Mutations in a minibinder designed against ThiS

The target was the thiamine biosynthesis protein ThiS from an unclassified Sulfurospirillum.

Target sequence: MIEITFNAFNFVREKLKKQNIPYLNAKLNIPEDTTPKMLMRKYNLTDTDVEFVFINGKVHPKETLLKNGDRIAFVPPGTPGSYRLILGAKKARED

Starting binder sequence: HLGEAAQRILNMFKNSLETVLEIAEWGKLTYKQTVRILKYVYRESKKEANKIKDKKDRKELLKILRQVLKQTLKNLAKAYSQ

Backbone model:
Amino acid sequence: MIEITFNAFNFVREKLKKQNIPYLNAKLNIPEDTTPKMLMRKYNLTDTDVEFVFINGKVHPKETLLKNGDRIAFVPPGTPGSYRLILGAKKARED
Amino acid sequence: HLGEAAQRILNMFKNSLETVLEIAEWGKLTYKQTVRILKYVYRESKKEANKIKDKKDRKELLKILRQVLKQTLKNLAKAYSQ
């Protein structure tokens, strides 16, 4: 088992709320070798619900293996290009 | 009041603004960084709104986009002043 910190945004939050799944800095204990795609499937989320995944402040493929202590966030579809500006503004690697 | 195309643009705009605000809080973005991204979302939504052929819907949508952005920026400024 590994522990991760999970967040979701916008209408993904509403879908998770309906399932009583926490999404605000939620600590989750999950099996080793868990991917964001597997977690999406567990939570009944599709690629139309989650456009991309942040892992530790950076966009990663949905098939990335999660590690103990990872901070993961599910991001819904939105205005094209806005998330690139967010990534440039987010300084998770430094600040 | 709005046609389907205009309503779809408005919904995407509102959802995008909310998502930006939630990510900004989560990622502890500065006020300036957040304002820049909110304004970017607004400019892109205006481009889509200008493609609407129905003049009444286009005019009303552009007005609503401006009002929603103005209120969003006002609320953001208040949140950062705490």

All structures and binding outcomes described here were predicted by computation, and none was measured.

Round 1 changed the binder's Trp26 to Tyr. The tryptophan, in the first helix, lay against target residues Asn7, Phe9, Phe54, Ala73 and Lys90. The variant scored below its parent, the starting design, which was kept. No reliable binding arrangement emerged, possibly because a single ring covered less of this broad patch than the indole had.

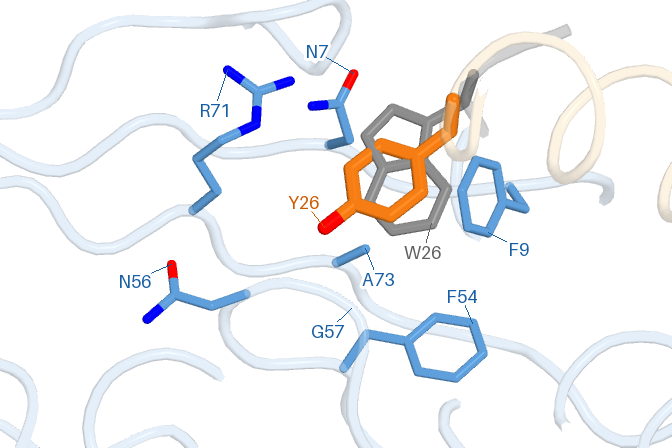
Trp26 to Tyr near target Asn7, Phe9, Phe54 and Ala73, with the old side chain in gray, the new one in orange and target residues in blue. The close-ups each come from a single predicted structure, whose polar contacts are dashed; the description keeps to bonds found in a majority of the models.

In round 2, the binder's Ile23 was changed to Leu. This first-helix residue sat in a hydrophobic cluster formed by the target's Phe9, Phe54, Val75, Tyr83 and Ile86. The mutation was predicted to diminish binding. The binder could not be placed with confidence, and since the two side chains are isomers, shape probably mattered as well as hydrophobicity.

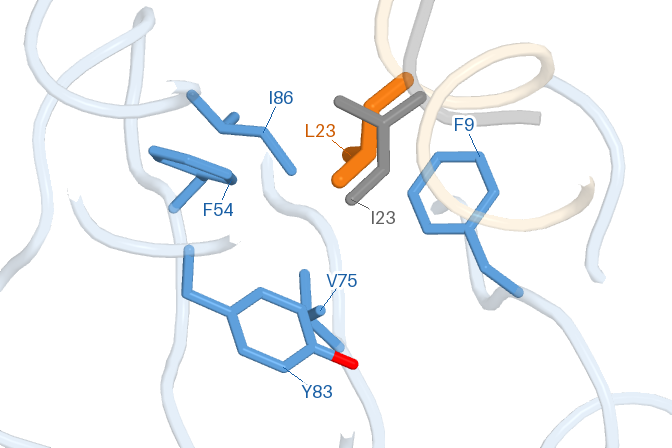
Ile23 to Leu among target Phe9, Phe54, Val75, Tyr83 and Ile86.

Round 3 tested Glu22 to Met in the binder's first helix. The glutamate touched target Phe9, formed a salt bridge with Arg13 and hydrogen-bonded to the backbone of Asn10. This variant scored below the parent. Its placement was uncertain, but methionine lacks a strongly polar tip and likely could not supply either polar interaction.

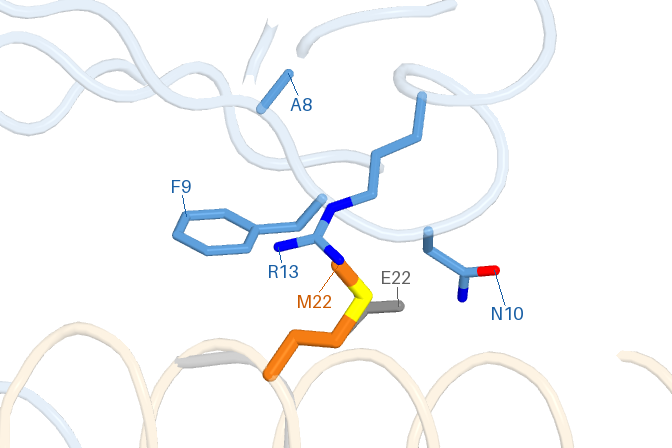
Glu22 to Met, overlaid on the parent's pose, beside target Phe9, Asn10 and Arg13.

Round 4 moved to the binder's second helix with Ile37 to Trp, at a position that contacted target Leu85 and Ile86. The change was predicted to destabilize the complex. No dependable model of the bound state resulted; the indole may have been too bulky for the space against this target helix.

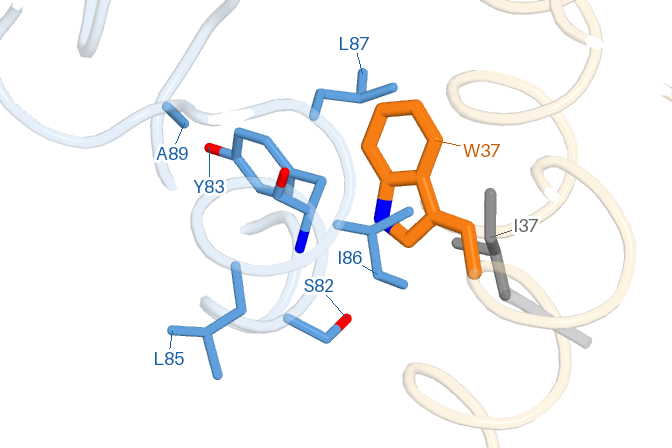
Ile37 to Trp near target Leu85, Ile86 and Ala89.

Round 5 combined two binder mutations, Ile23 to Val and Tyr40 to Val. Ile23 occupied the hydrophobic cluster, while Tyr40, in the second helix, hydrogen-bonded to the backbone of target Pro80 and touched Gly81, Ser82 and Leu85. The pair scored below the parent and left the binding mode unresolved. Both mutations shrank a contacting side chain, and their effects could not be separated.

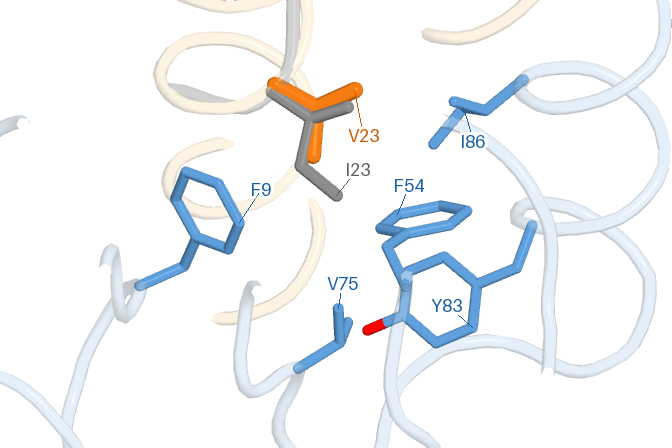
Ile23 to Val, overlaid on the parent's pose, with target Phe9, Phe54, Val75, Tyr83 and Ile86.

Round 6 changed the binder's Glu22 to Gln, replacing the carboxylate that paired with target Arg13 and bonded to the Asn10 backbone. The mutation was predicted to boost binding, and the variant became the parent. Gln22 gave up the salt bridge but kept the hydrogen bond and the contacts with Phe9 and Arg13. Taken with the methionine result, this suggested that hydrogen bonding mattered more here than charge.

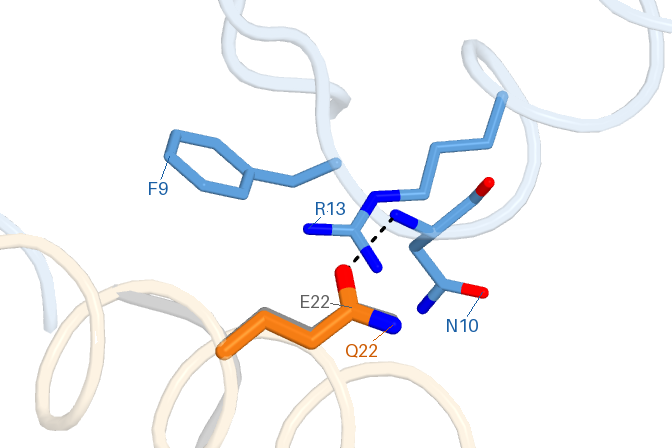
Glu22 to Gln beside target Phe9, Asn10 and Arg13.

In round 7, Leu29 was changed to Asp in the loop between the binder's helices. The leucine rested against target Ala89 and Lys90. The variant scored below the new parent. Asp29 formed a salt bridge with target Arg93, but the binder's Thr19 and Val41 lost contact with target Pro76 and Thr79, respectively, and its Gln33 no longer bonded to the Ala89 backbone. The ion pair apparently did not make up for the lost hydrophobic packing.

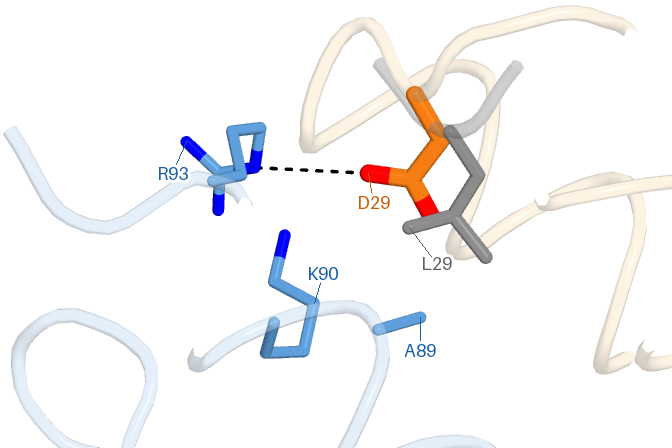
Leu29 to Asp near target Ala89, Lys90 and Arg93.

Round 8 tested Val41 to Tyr in the binder's second helix, where the valine touched target Thr79. The substitution was predicted to destabilize the complex severely. Tyr41 met target Ser82 instead, and although binder Asn15 gained a contact with target Phe11, binder Met12 and Glu44 came away from Gly78 and Thr79. The large ring may have pushed the binder off this target loop.

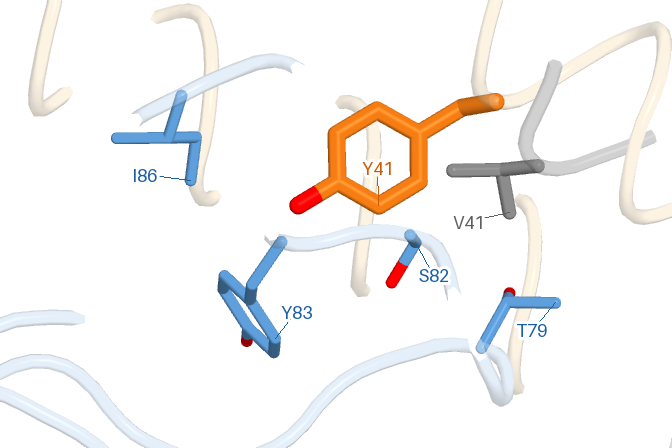
Val41 to Tyr with target Thr79, Ser82, Tyr83 and Ile86.

Round 9 changed the binder's Ser16 to His. The serine, in the first helix, made two hydrogen bonds with target Thr79, one to its backbone. Binding was predicted to diminish. His16 touched target Gly78 and Thr79 but made neither bond, while binder Met12 lost Gly78 and Ile23 lost Val75. A small hydroxyl group seemed to suit this close approach better than a ring.

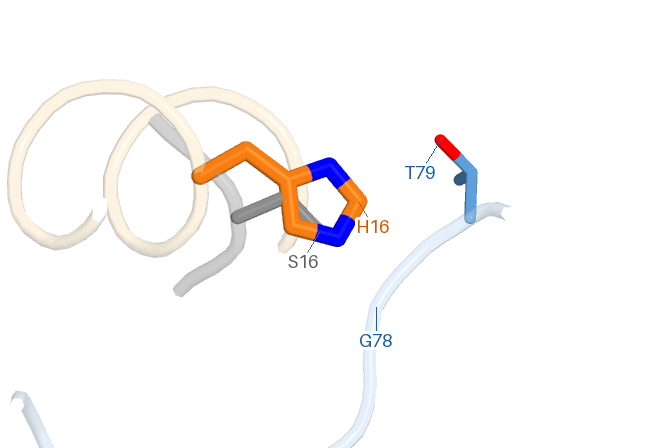
Ser16 to His beside target Gly78 and Thr79.

In round 10, the binder's Ile23, then in contact with target Phe9, Phe54, Val75 and Ile86, was changed to Pro. The variant scored far below the parent, and no trustworthy complex was obtained. Proline cannot donate a backbone hydrogen bond, so it probably disturbed the helix as well as underfilling the hydrophobic site.

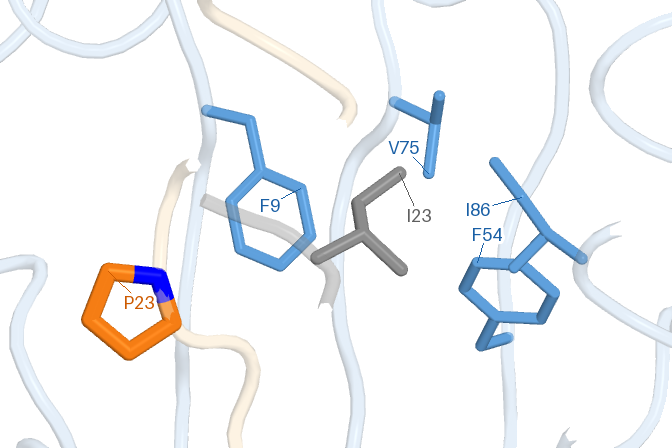
Ile23 to Pro, overlaid on the parent's pose, with target Phe9, Phe54, Val75 and Ile86.

Round 11 tested the binder mutation Trp26 to Met, on the target patch comprising Asn7, Phe9, Phe54, Ala73 and Lys90. It was predicted to diminish binding sharply. As with tyrosine, the binder's position was ill-defined. Together the two results suggested that this surface needed a wide, flat side chain.

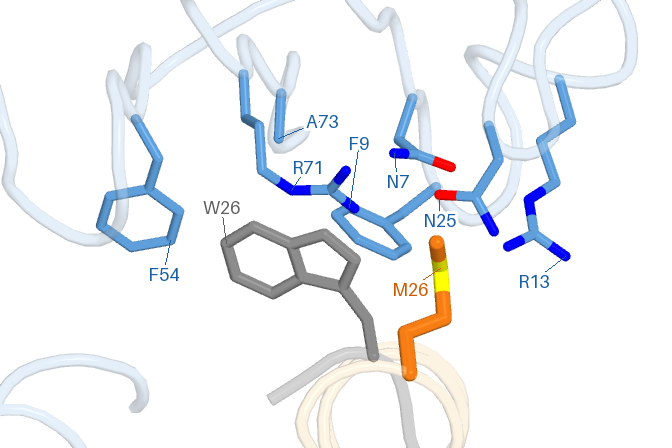
Trp26 to Met near target Asn7, Phe9, Phe54, Arg71 and Ala73.

Round 12 paired Gly27 to Leu, at the end of the binder's first helix, with Leu29 to Trp in the adjoining loop. Gly27 only grazed target Lys90 and Arg93, and Leu29 touched Ala89 and Lys90. The pair was predicted to stabilize the complex greatly, and both mutations were carried forward. Leu27 reached target Phe54 and Gly57, and Trp29 lay against Ile86. Binder Arg36 gained a contact with target Leu85, and Tyr40 touched and hydrogen-bonded to Arg84. In exchange, binder Met12 lost Gly78, Ile23 lost Ile86, and Ser16 lost one bond to Thr79. Wider hydrophobic coverage was the likely benefit, though neither mutation could be credited alone.

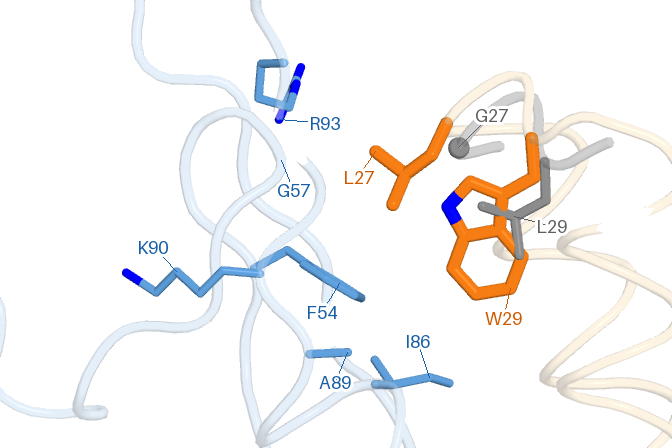
Gly27 to Leu and Leu29 to Trp with target Phe54, Gly57, Ile86, Ala89, Lys90 and Arg93.

Round 13 changed Glu18 to Leu in the binder's first helix, where the glutamate made only marginal contact with target Asn10. The variant scored about level with the parent and was not adopted. Leu18 sat more closely against Asn10, but a nonpolar contact with this polar loop residue seemed to add little.

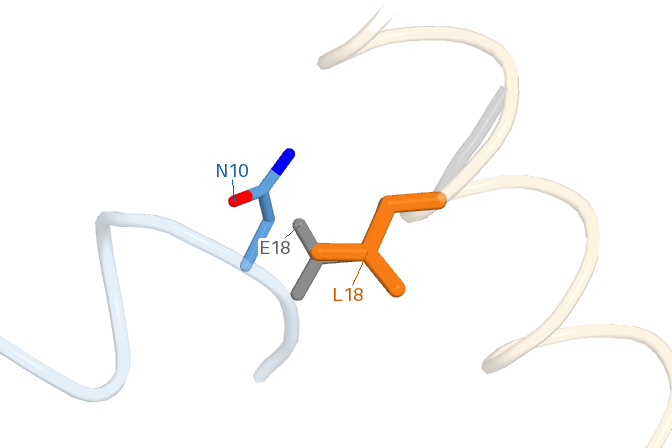
Glu18 to Leu beside target Asn10.

Round 14 tested Thr19 to Ala at the next binder position. The threonine hydrogen-bonded to target Asn10 and touched Tyr83. The mutation was predicted to destabilize the complex. Ala19 scarcely reached either residue, and a new bond from binder Glu18 to Asn10 apparently failed to replace the threonine's combination of hydrogen bonding and packing.

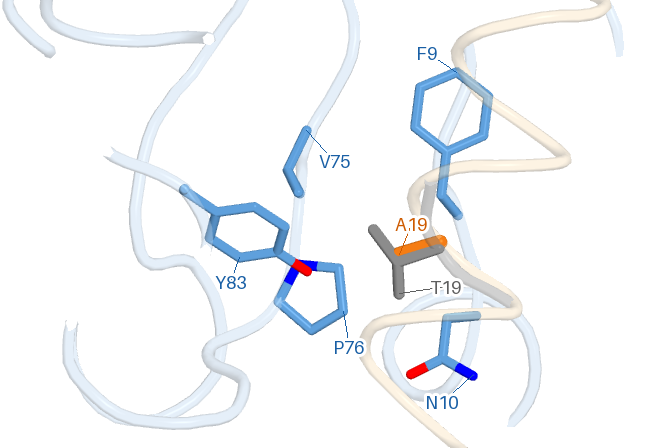
Thr19 to Ala with target Asn10, Pro76 and Tyr83.

In round 15, the binder's Ser16, by then bonded only to the backbone of target Thr79, was changed to Thr. This variant scored above the parent and replaced it. Thr16 made both hydrogen bonds to Thr79 and touched target Gly78 and Tyr83, and binder Met12 regained Gly78. Unlike histidine, threonine kept the hydroxyl, and its extra methyl group probably improved the fit.

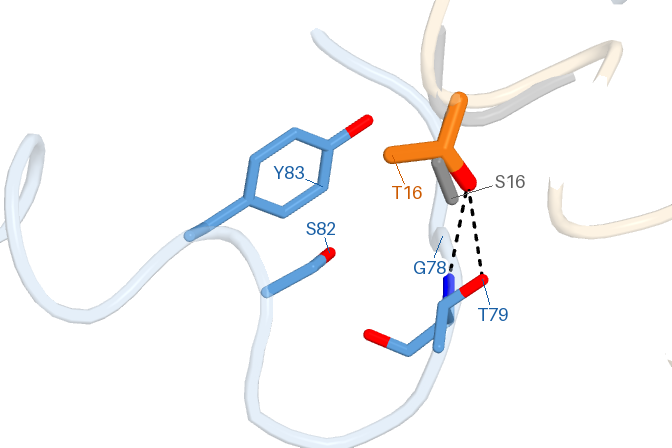
Ser16 to Thr with target Gly78, Thr79, Ser82 and Tyr83.

Round 16 changed Arg36 to His in the binder's second helix, where the arginine just brushed target Leu85. Predicted binding was essentially unchanged, and the parent was retained. His36 made fuller contact with Leu85, but the position appeared too peripheral for this to matter.

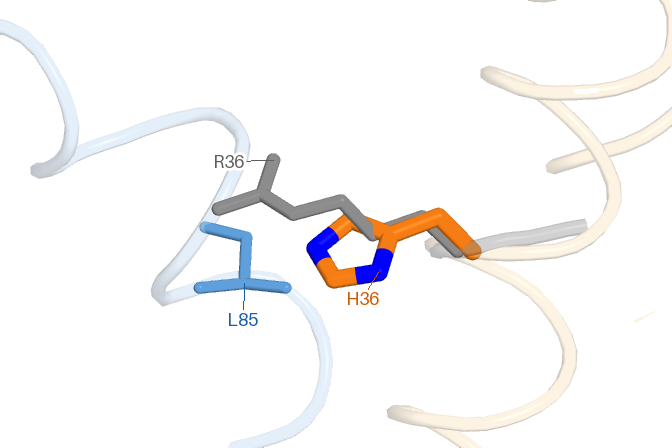
Arg36 to His beside target Leu85.

Round 17 tested the binder mutation Ile23 to Thr, against target Phe9, Phe54 and Val75. The variant scored far below the parent. Thr23 kept only Phe54, and binder Thr19 lost target Pro76. Binder Asn15 gained a contact with Asn10, and Trp26 and Tyr40 gained backbone-mediated hydrogen bonds to Arg71 and Gly81, respectively. These evidently did not offset placing a smaller, polar side chain in the hydrophobic cluster.

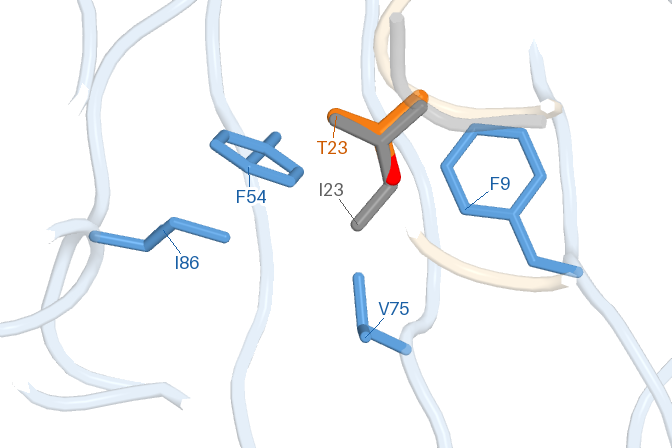
Ile23 to Thr among target Phe9, Phe54, Val75 and Ile86.

Round 18 combined Tyr40 to Leu and Glu44 to Asp in the binder's second helix. Tyr40 touched target Ser82, Arg84 and Leu85, and Glu44 touched Gly81 and Ser82. The pair was predicted to diminish binding. Leu40 contacted target Tyr83 and Ile86, while Asp44 touched Gly81 and Tyr83 and bonded to the backbone of Ser82 and Tyr83. Binder Val41 gained Tyr83 and Trp29 exchanged Ile86 for Leu87, but Leu27 lost Phe54 and Ile37 lost Leu85. The target's short helix seemed to have shifted against the binder at the cost of hydrophobic contacts, although the responsible mutation was not isolated.

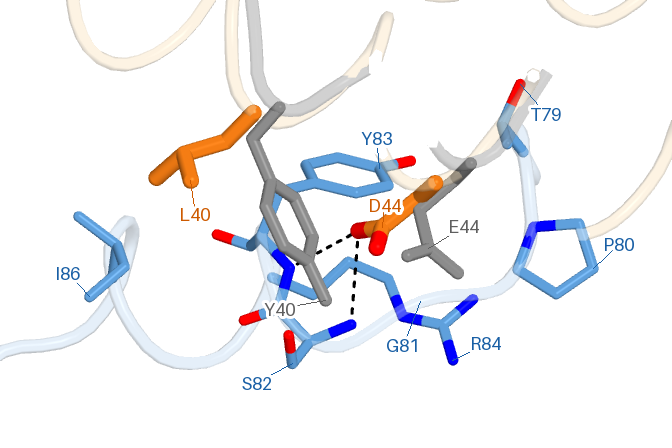
Tyr40 to Leu and Glu44 to Asp with target Gly81, Ser82, Tyr83, Arg84 and Ile86.

The best design was the round 15 variant, carrying Ser16 to Thr, Glu22 to Gln, Gly27 to Leu and Leu29 to Trp. It scored far above the starting design, and its interface was predicted with confidence.

Final binder sequence: HLGEAAQRILNMFKNTLETVLQIAEWLKWTYKQTVRILKYVYRESKKEANKIKDKKDRKELLKILRQVLKQTLKNLAKAYSQ

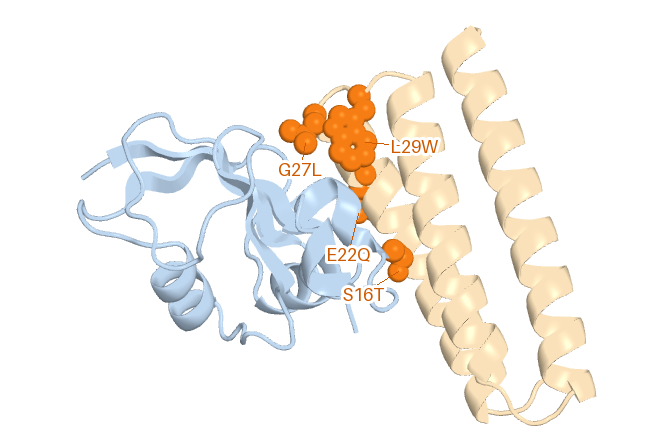
The final complex, with the target in pale blue, the binder in pale orange and side chains that differ from the start as orange spheres.

Overall, the predictions favored a hydrophobic center on the target's Phe9, Phe54 and Val75, supplied by binder Ile23 and Trp26, for which no tested replacement sufficed. Leu27 and Trp29, introduced together, extended this coverage across target Phe54 and Ile86. Beside that center, the models preferred neutral hydrogen-bonding side chains in the binder: Thr16 for target Thr79, and Thr19 and Gln22 for Asn10. In the second helix they favored modest aliphatic residues at 37 and 41, and keeping Tyr40, although it was only replaced alongside other mutations. Binder positions 18 and 36 tolerated the changes tried. The predictions argued against large rings at 16, 37 or 41, smaller or reshaped side chains at 23 or 26, removal of the polar groups at 19 or 22, and trading hydrophobic contact at 29 for a salt bridge.